# A minibinder against a Paracoccaceae thioesterase

Target thioesterase: MKTLDKDEIAALGIEGGWVLGLEDFVRYGDLDSNNHVNNKVYHAWFENIRVLYLQGLGVGLVLDGKAAIKPVVRSAYMEFNAQMMIGEDYVSLCHVSKLGRSSYQMDFAVWCAGTFRATGHVTMVMVNATATKSCPIPDDMREIFVTRDGAKTR

Starting binder: MKVTVYLSPENFFEIELTPMEFLLQIYKNGQVVKELLYNLFGVDDEEKKELLKEFLEEAGPIIEEFIKEN

All structures and binding effects described here were computed rather than measured.

## The fourth strand and the first helix

Round 1 made the swaps Leu37Ala/Leu51Phe, and predicted target engagement was comparable to that of the starting design, which remained the current lead. Binder residue 37, in the fourth strand, hydrogen-bonded to target Ala76 backbone to backbone, which alanine could do as well as leucine. In the binder's first helix, Phe51 lay against target Arg74 as the leucine had, while the salt bridge to that arginine passed from binder Glu47 to Glu54.

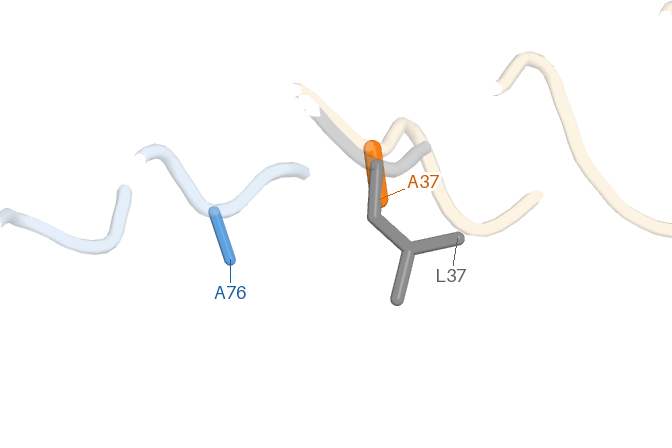
Leu37Ala beside target Ala76, with the old side chain in gray, the new one in orange and the target's residues in blue. The close-ups each come from a single predicted structure, whose polar contacts are dashed; the description keeps to bonds found in a majority of the models.

Round 2, Glu35Asp/Leu51Ile, could be called neutral for predicted binding. The binder's shorter Asp35 kept the hydrogen bond to target His43 and the backbone pairing with Met78, and also touched Phe80. Binder Ile51 lost steady contact with target Arg74, suggesting that this packing was dispensable or its loss was offset.

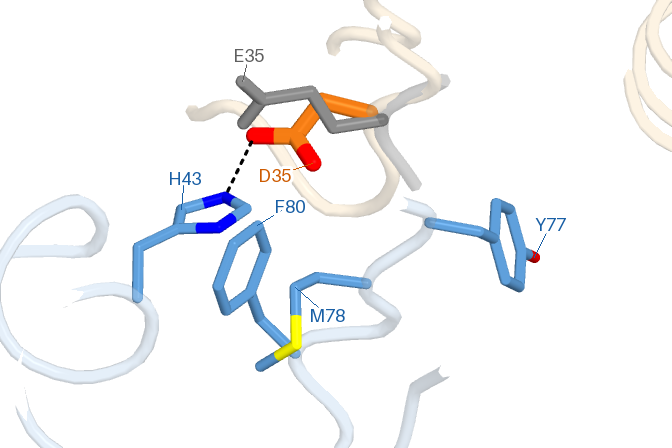
Glu35Asp with target His43, Tyr77, Met78 and Phe80.

In the Asn39Asp/Leu51Tyr variant of round 3, the modelled bond with the target was weaker than in the current lead. Binder Asp39 still paired with the backbone of target Arg74, and binder Tyr51 rested against that arginine. The salt bridge moved from binder Glu47 to Glu54, but it had done so harmlessly in round 1, so the contacts left the decline unexplained.

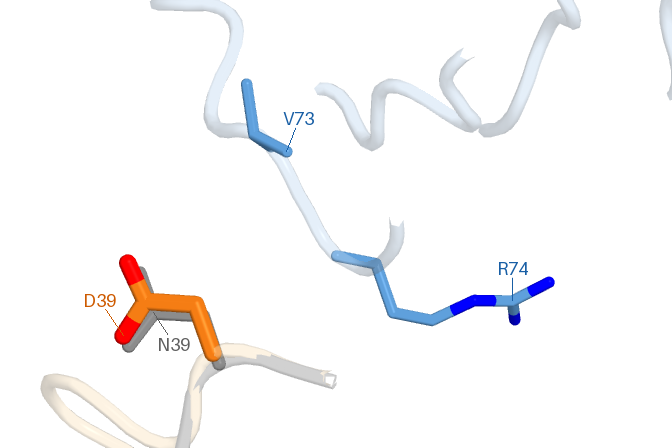
Asn39Asp with target Val73 and Arg74.

After Phe12Tyr/Glu16Asp/Val32Leu in round 4, the modelled interface was plausibly as stable as before. Binder positions 12 and 16, in the second strand, had no steady hold on the target with either side chain. In the fourth strand, Leu32 preserved the hydrophobic contact with target Phe80 and added a backbone hydrogen bond to target Asn39, without evident benefit.

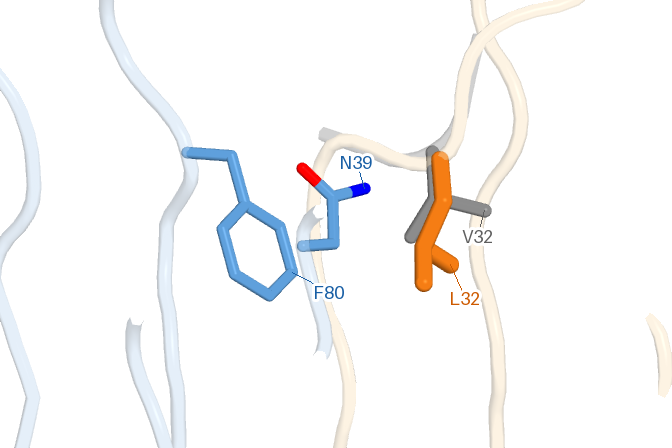
Val32Leu with target Asn39 and Phe80.

## The middle of the fourth strand

Round 5 tried Lys34Pro/Glu35Gln/Leu36Met, which, per the model, probably impaired recognition severely. The variant could not be placed reliably on the target. In the current lead, binder Lys34 lay against target Tyr77 and Glu79, Leu36 against Tyr77, and Glu35 bonded to His43 and Met78. Proline lacks an amide hydrogen and distorts strands, making it a reasonable suspect, though the three swaps were not separated.

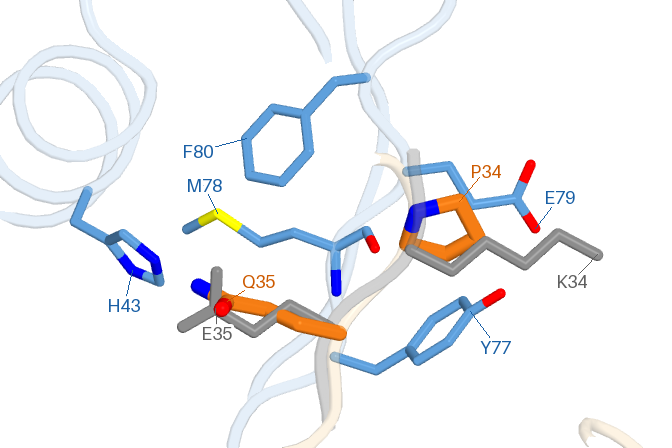
Glu35Gln and Lys34Pro, with the variant laid onto the earlier design's pose, near target His43, Tyr77, Met78, Glu79 and Phe80.

In round 6, Lys34Tyr/Glu35Arg/Leu37Ala sharply decreased the binder's predicted affinity. Again no dependable binding arrangement emerged. Since Ala37 had been tolerated in round 1, suspicion fell on the bulky binder Tyr34 beside target Tyr77 and Glu79, or on the long, positive Arg35 replacing the acid that had bonded to target His43.

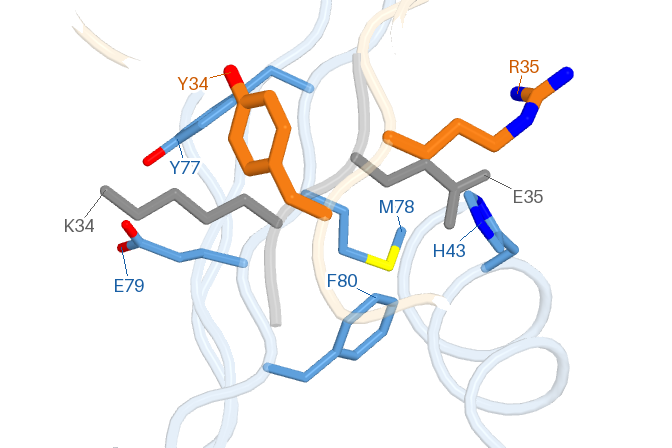
Glu35Arg and Lys34Tyr with target His43, Tyr77, Met78, Glu79 and Phe80.

Round 7 introduced Lys34Met/Leu51Glu, with computed target engagement on a par with the current lead. Binder Met34 covered target Tyr77 and Glu79 as lysine had, suggesting that a long, flexible chain mattered more there than a positive charge. Binder Glu35 gained contact with target Phe80. Target Arg74 lost both the packing from binder position 51 and the salt bridge from Glu47, at no apparent net cost.

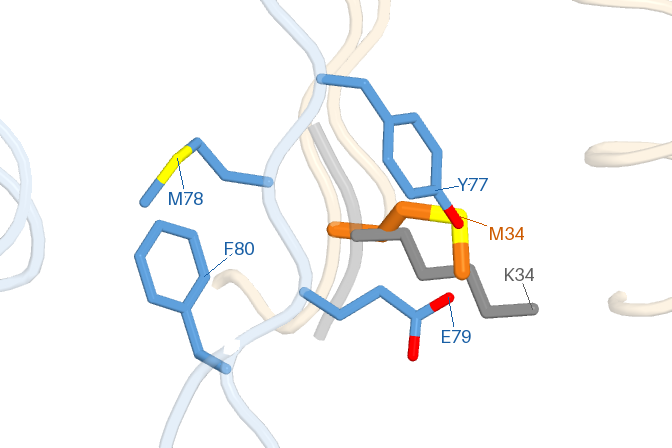
Lys34Met with target Tyr77, Met78, Glu79 and Phe80.

## Along the strand to the loop

Round 8, Asn39Leu/Phe41Gln, was a predicted winner for binding the target and became the current lead. At the end of the binder's fourth strand, Leu39 kept the backbone bond to target Arg74 and added packing against Val73, a natural partner for an aliphatic side chain. In the following loop, binder Phe41 had only grazed target Arg74, and Gln41 made no steady contact. Binder Lys34 lost touch with target Tyr77. The new hydrophobic contact may have helped, but neither swap was tested alone.

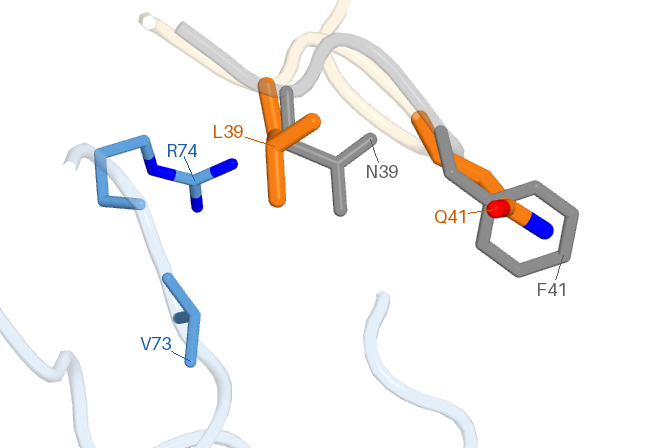
Asn39Leu and Phe41Gln with target Val73 and Arg74.

In round 9, the Val32Leu/Glu35His variant was computed to bind about as strongly as the current lead. Binder Leu32 stayed against target Phe80 but lacked the backbone hydrogen bond to target Asn39 that valine made in this lead. Binder His35 gave up the bond to target His43 while still pairing with Met78, so an acid at this position appeared to be optional.

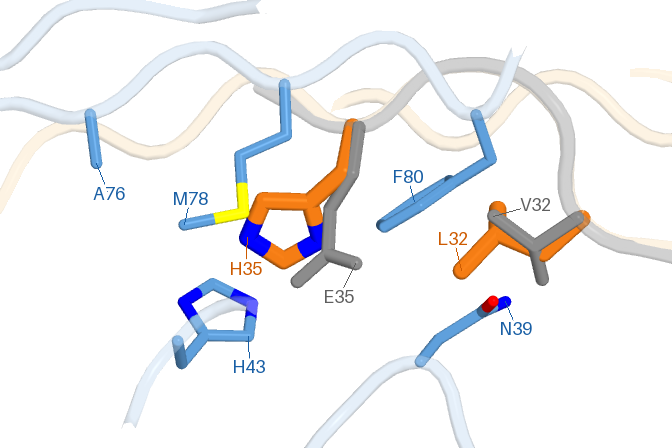
Glu35His and Val32Leu with target Asn39, His43, Ala76, Met78 and Phe80.

Round 10, Gln31Glu/Leu37His/Leu39Asn, left the predicted interface plausibly as stable as before. Binder Gln31 had hydrogen-bonded to target Gln83, whereas Glu31 only brushed it and His36. Binder His37 maintained the backbone bond to target Ala76. Restoring the binder's Asn39 kept the pairing with target Arg74 but removed the packing on Val73, which cautioned against crediting leucine alone for round 8.

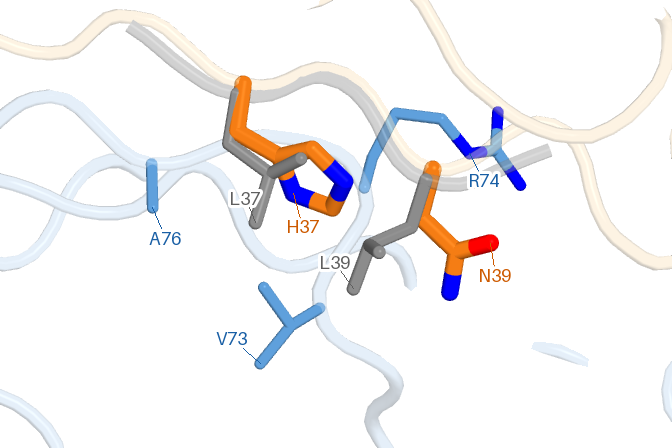
Leu37His and Leu39Asn with target Val73, Arg74 and Ala76.

According to the model, Glu35Lys/Tyr38Phe in round 11 probably left recognition intact. Binder Lys35 lost the bond to target His43 but kept the Met78 pairing, so positive charge alone was unlikely to explain round 6. Binder Phe38 sat on target Ser75 as tyrosine had, implying that the hydroxyl was unnecessary. Elsewhere, binder Lys34 regained target Tyr77, and binder Gln31 lost its bond to Gln83.

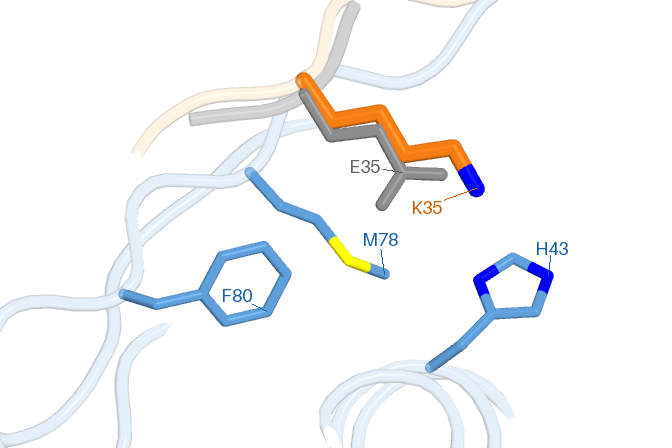
Glu35Lys with target His43, Met78 and Phe80.

Round 12, Val33Leu/Tyr38Thr, greatly decreased the binder's computed affinity. The model found no trustworthy placement for the variant. Binder Val33 had paired with the backbone of target Phe80, and Tyr38 had covered Ser75. Leucine favors strands less than valine does, and threonine offers far less surface than an aromatic ring, so either swap could have undermined the pairing.

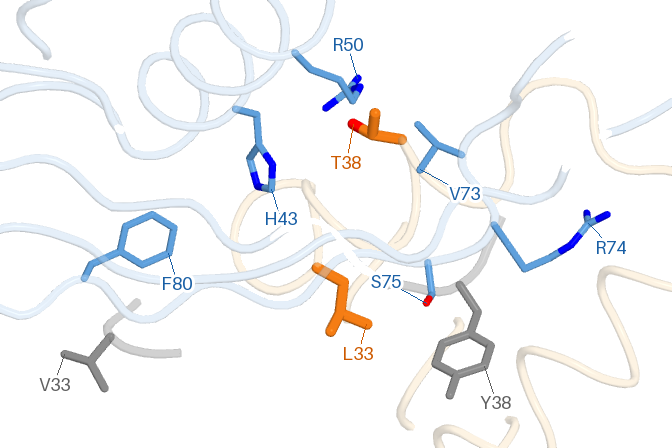
Val33Leu and Tyr38Thr, with the variant laid onto the earlier design's pose, near target His43, Arg50, Val73, Arg74, Ser75 and Phe80.

## The loop and its neighbors

Round 13 made the swaps Val32Met/Val43Tyr, and predicted target engagement improved, so this variant became the current lead. Binder Met32 reproduced valine's contacts, a backbone hydrogen bond to target Asn39 and packing on Phe80. In the binder's loop, Val43 had scarcely reached target Arg74, whereas the larger Tyr43 settled against it. Aromatic rings pack well on arginine, which made this the more visible explanation, although the swaps came together.

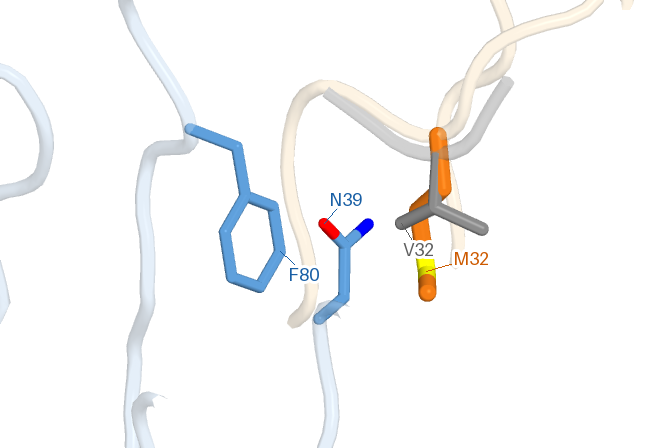
Val32Met with target Asn39 and Phe80.

Round 14, Leu40Lys/Asp44Glu/Lys49Glu, counted as a winner for modelled binding and was carried forward as the current lead. Binder positions 40, in the loop, and 49, in the helix, made no steady target contact before or after. Binder Glu44, unlike the aspartate, formed a backbone-to-backbone hydrogen bond with target Thr132.

Nearby, binder Gln41 now packed on target Val72 and hydrogen-bonded to the Val73 backbone, and binder Tyr43 reached Val125, while Met32 left target Phe80. The loop seemed to have reseated itself against the target, an effect that could not be assigned to any one swap.

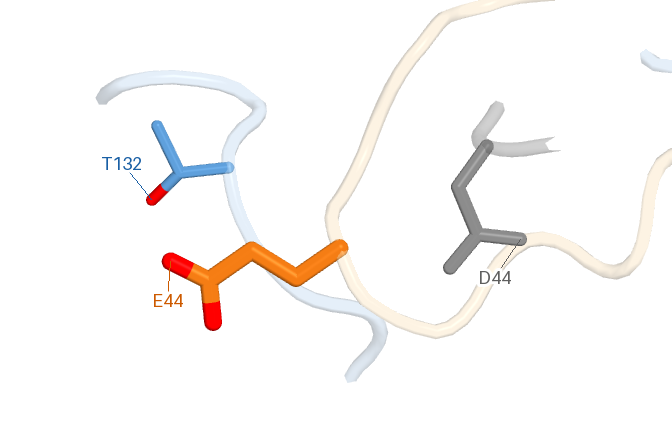
Asp44Glu beside target Thr132, with the old binder laid onto the new pose.

In the Asp45Glu/Glu54Tyr variant of round 15, the predicted bond with the target was far weaker than in the current lead. Binder Asp45 had hydrogen-bonded to the side chain and backbone of target Ser134, but the longer glutamate held neither. Binder Tyr54 could not replace the helix's salt bridge and only skimmed target Arg74. Binder Tyr43 also came away from target Thr132, Lys133 and Ser134, although Met32 regained Phe80. The combined loss of loop and helix contacts probably accounted for the drop.

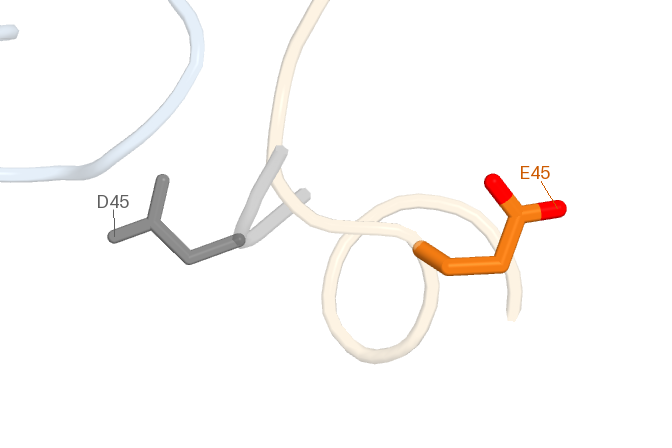
Asp45Glu, with the old binder laid onto the new pose and no target residue close enough to be drawn.

## Strand, loop and helix together

After Leu37Met/Ile62Gln in round 16, the computed interface was plausibly less stable. Binder Met37 retained the backbone bond to target Ala76. In the helix, Gln62 packed on target Tyr77 as isoleucine had and added a hydrogen bond to it. Binder Met32 traded its bond to target Asn39 for packing on Phe80. These contacts did not clearly explain the decline, though burying a polar amide can cost more than its hydrogen bond repays.

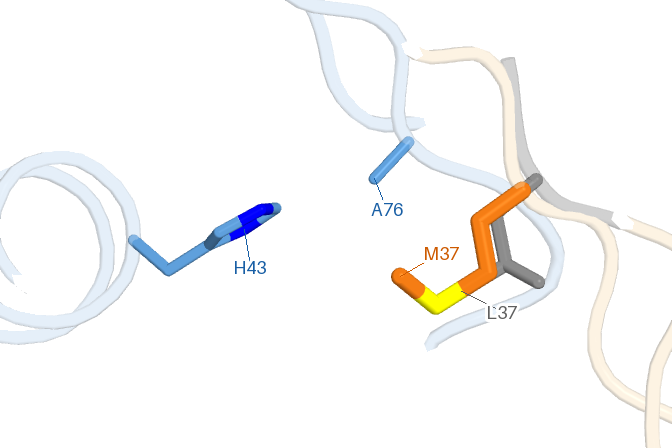
Leu37Met with target His43 and Ala76.

Round 17 tried Glu35Met/Leu51Tyr, which the model suggested probably impaired recognition. Binder Met35 lost the bond to target His43 but packed on Met78 while still pairing with it, and binder Tyr51 had no steady contact with Arg74. Binder Met32 gained packing on target Asn39 and Phe80, but Tyr43 withdrew from Val125, Val127 and Thr132 to Arg74. Since the His43 bond had been lost harmlessly before, the shifted loop was the likelier cause. Tyr51 had also featured in the decline of round 3, though never alone.

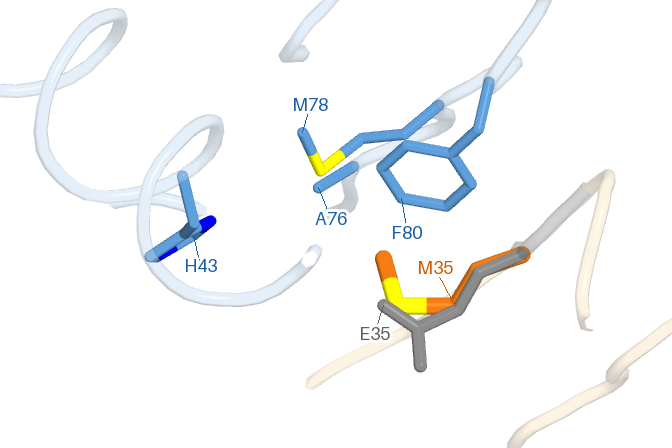
Glu35Met with target His43, Ala76, Met78 and Phe80.

In round 18, Asp45Gly/Ile62Val did not appreciably alter the binder's predicted affinity. Binder Gly45 gave up the hydrogen bonds to target Ser134, and the smaller Val62 hardly reached target Tyr77. New packing of binder Met32 on target Phe80 and of Gln41 on Val73 may have compensated. Losing the Ser134 bonds therefore seemed insufficient to explain round 15, which pointed instead to the salt bridge or the displacement of binder Tyr43.

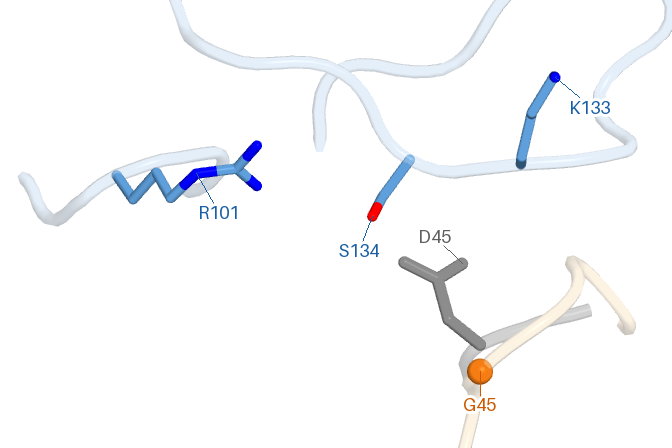
Asp45Gly with target Arg101, Lys133 and Ser134.

Round 19 introduced Met32Gln/Leu39Asn/Gln41Asp, and predicted target engagement fell far below that of the current lead. Binder Gln32 hydrogen-bonded to target Asn39 and touched Phe80. The binder's own Asn39 kept its pairing with target Arg74 but lost the packing on Val73. The short, charged binder Asp41 lost the bond to the target's Val73 backbone and only grazed Val72, while binder Tyr43 left target Val127, Thr132 and Lys133 for Arg74. As Leu39Asn had been tolerated in round 10, a loosened loop was a plausible cause, though no swap was isolated.

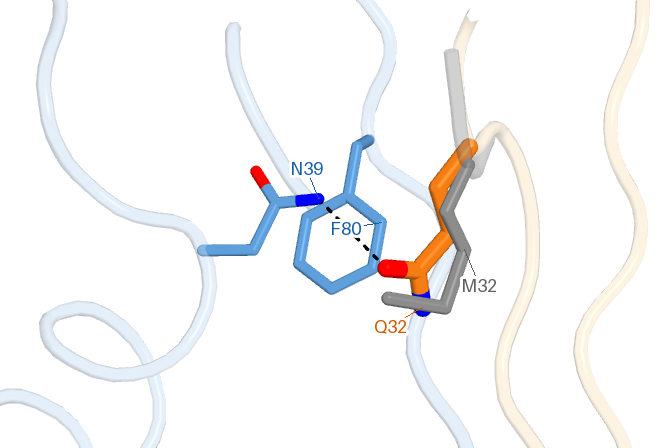
Met32Gln with target Asn39 and Phe80.

## What the target wants from a binder

The best design was the lead from round 14, carrying Val32Met/Asn39Leu/Leu40Lys/Phe41Gln/Val43Tyr/Asp44Glu/Lys49Glu. It was predicted to bind far better than the start, with a confidently modelled interface.

Final binder: MKVTVYLSPENFFEIELTPMEFLLQIYKNGQMVKELLYLKQGYEDEEKEELLKEFLEEAGPIIEEFIKEN

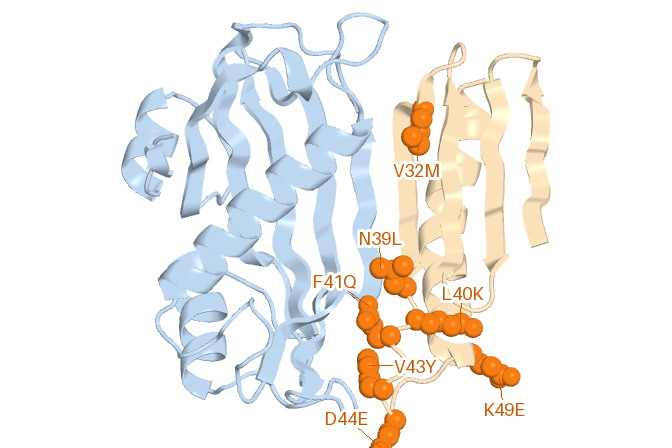
The whole final complex, with the target in pale blue, the binder in pale orange and the side chains that differ from the start as orange spheres.

The predictions favored, as a foundation, a binder strand whose residues 33, 35, 37 and 39 paired through the backbone with target Phe80, Met78, Ala76 and Arg74. Positions 35 and 37 accepted varied side chains. The models were compatible with valine at 33, a long flexible chain at 34, leucine at 36 against target Tyr77, an aromatic ring at 38 over Ser75, and hydrophobic residues at 32 and 39.

Beyond the strand, the predictions favored a closely seated binder loop: glutamine at 41 against target Val72 and Val73, tyrosine at 43 across Val125, Val127 and Thr132 to Ser134, and the backbone of Glu44 bonded to Thr132. In the binder's helix, they favored glutamate at 54 for target Arg74 and an aliphatic residue at 62 beside Tyr77, with Glu58 hydrogen-bonded to target His121.

The swaps to avoid were inferred from combinations only. They included proline or tyrosine at binder position 34, leucine at 33 together with threonine at 38, aspartate at 41, tyrosine at 51 or 54, and methionine at 37 together with glutamine at 62. Above all, the predictions favored keeping the strand paired and binder Tyr43 seated against the target's loop.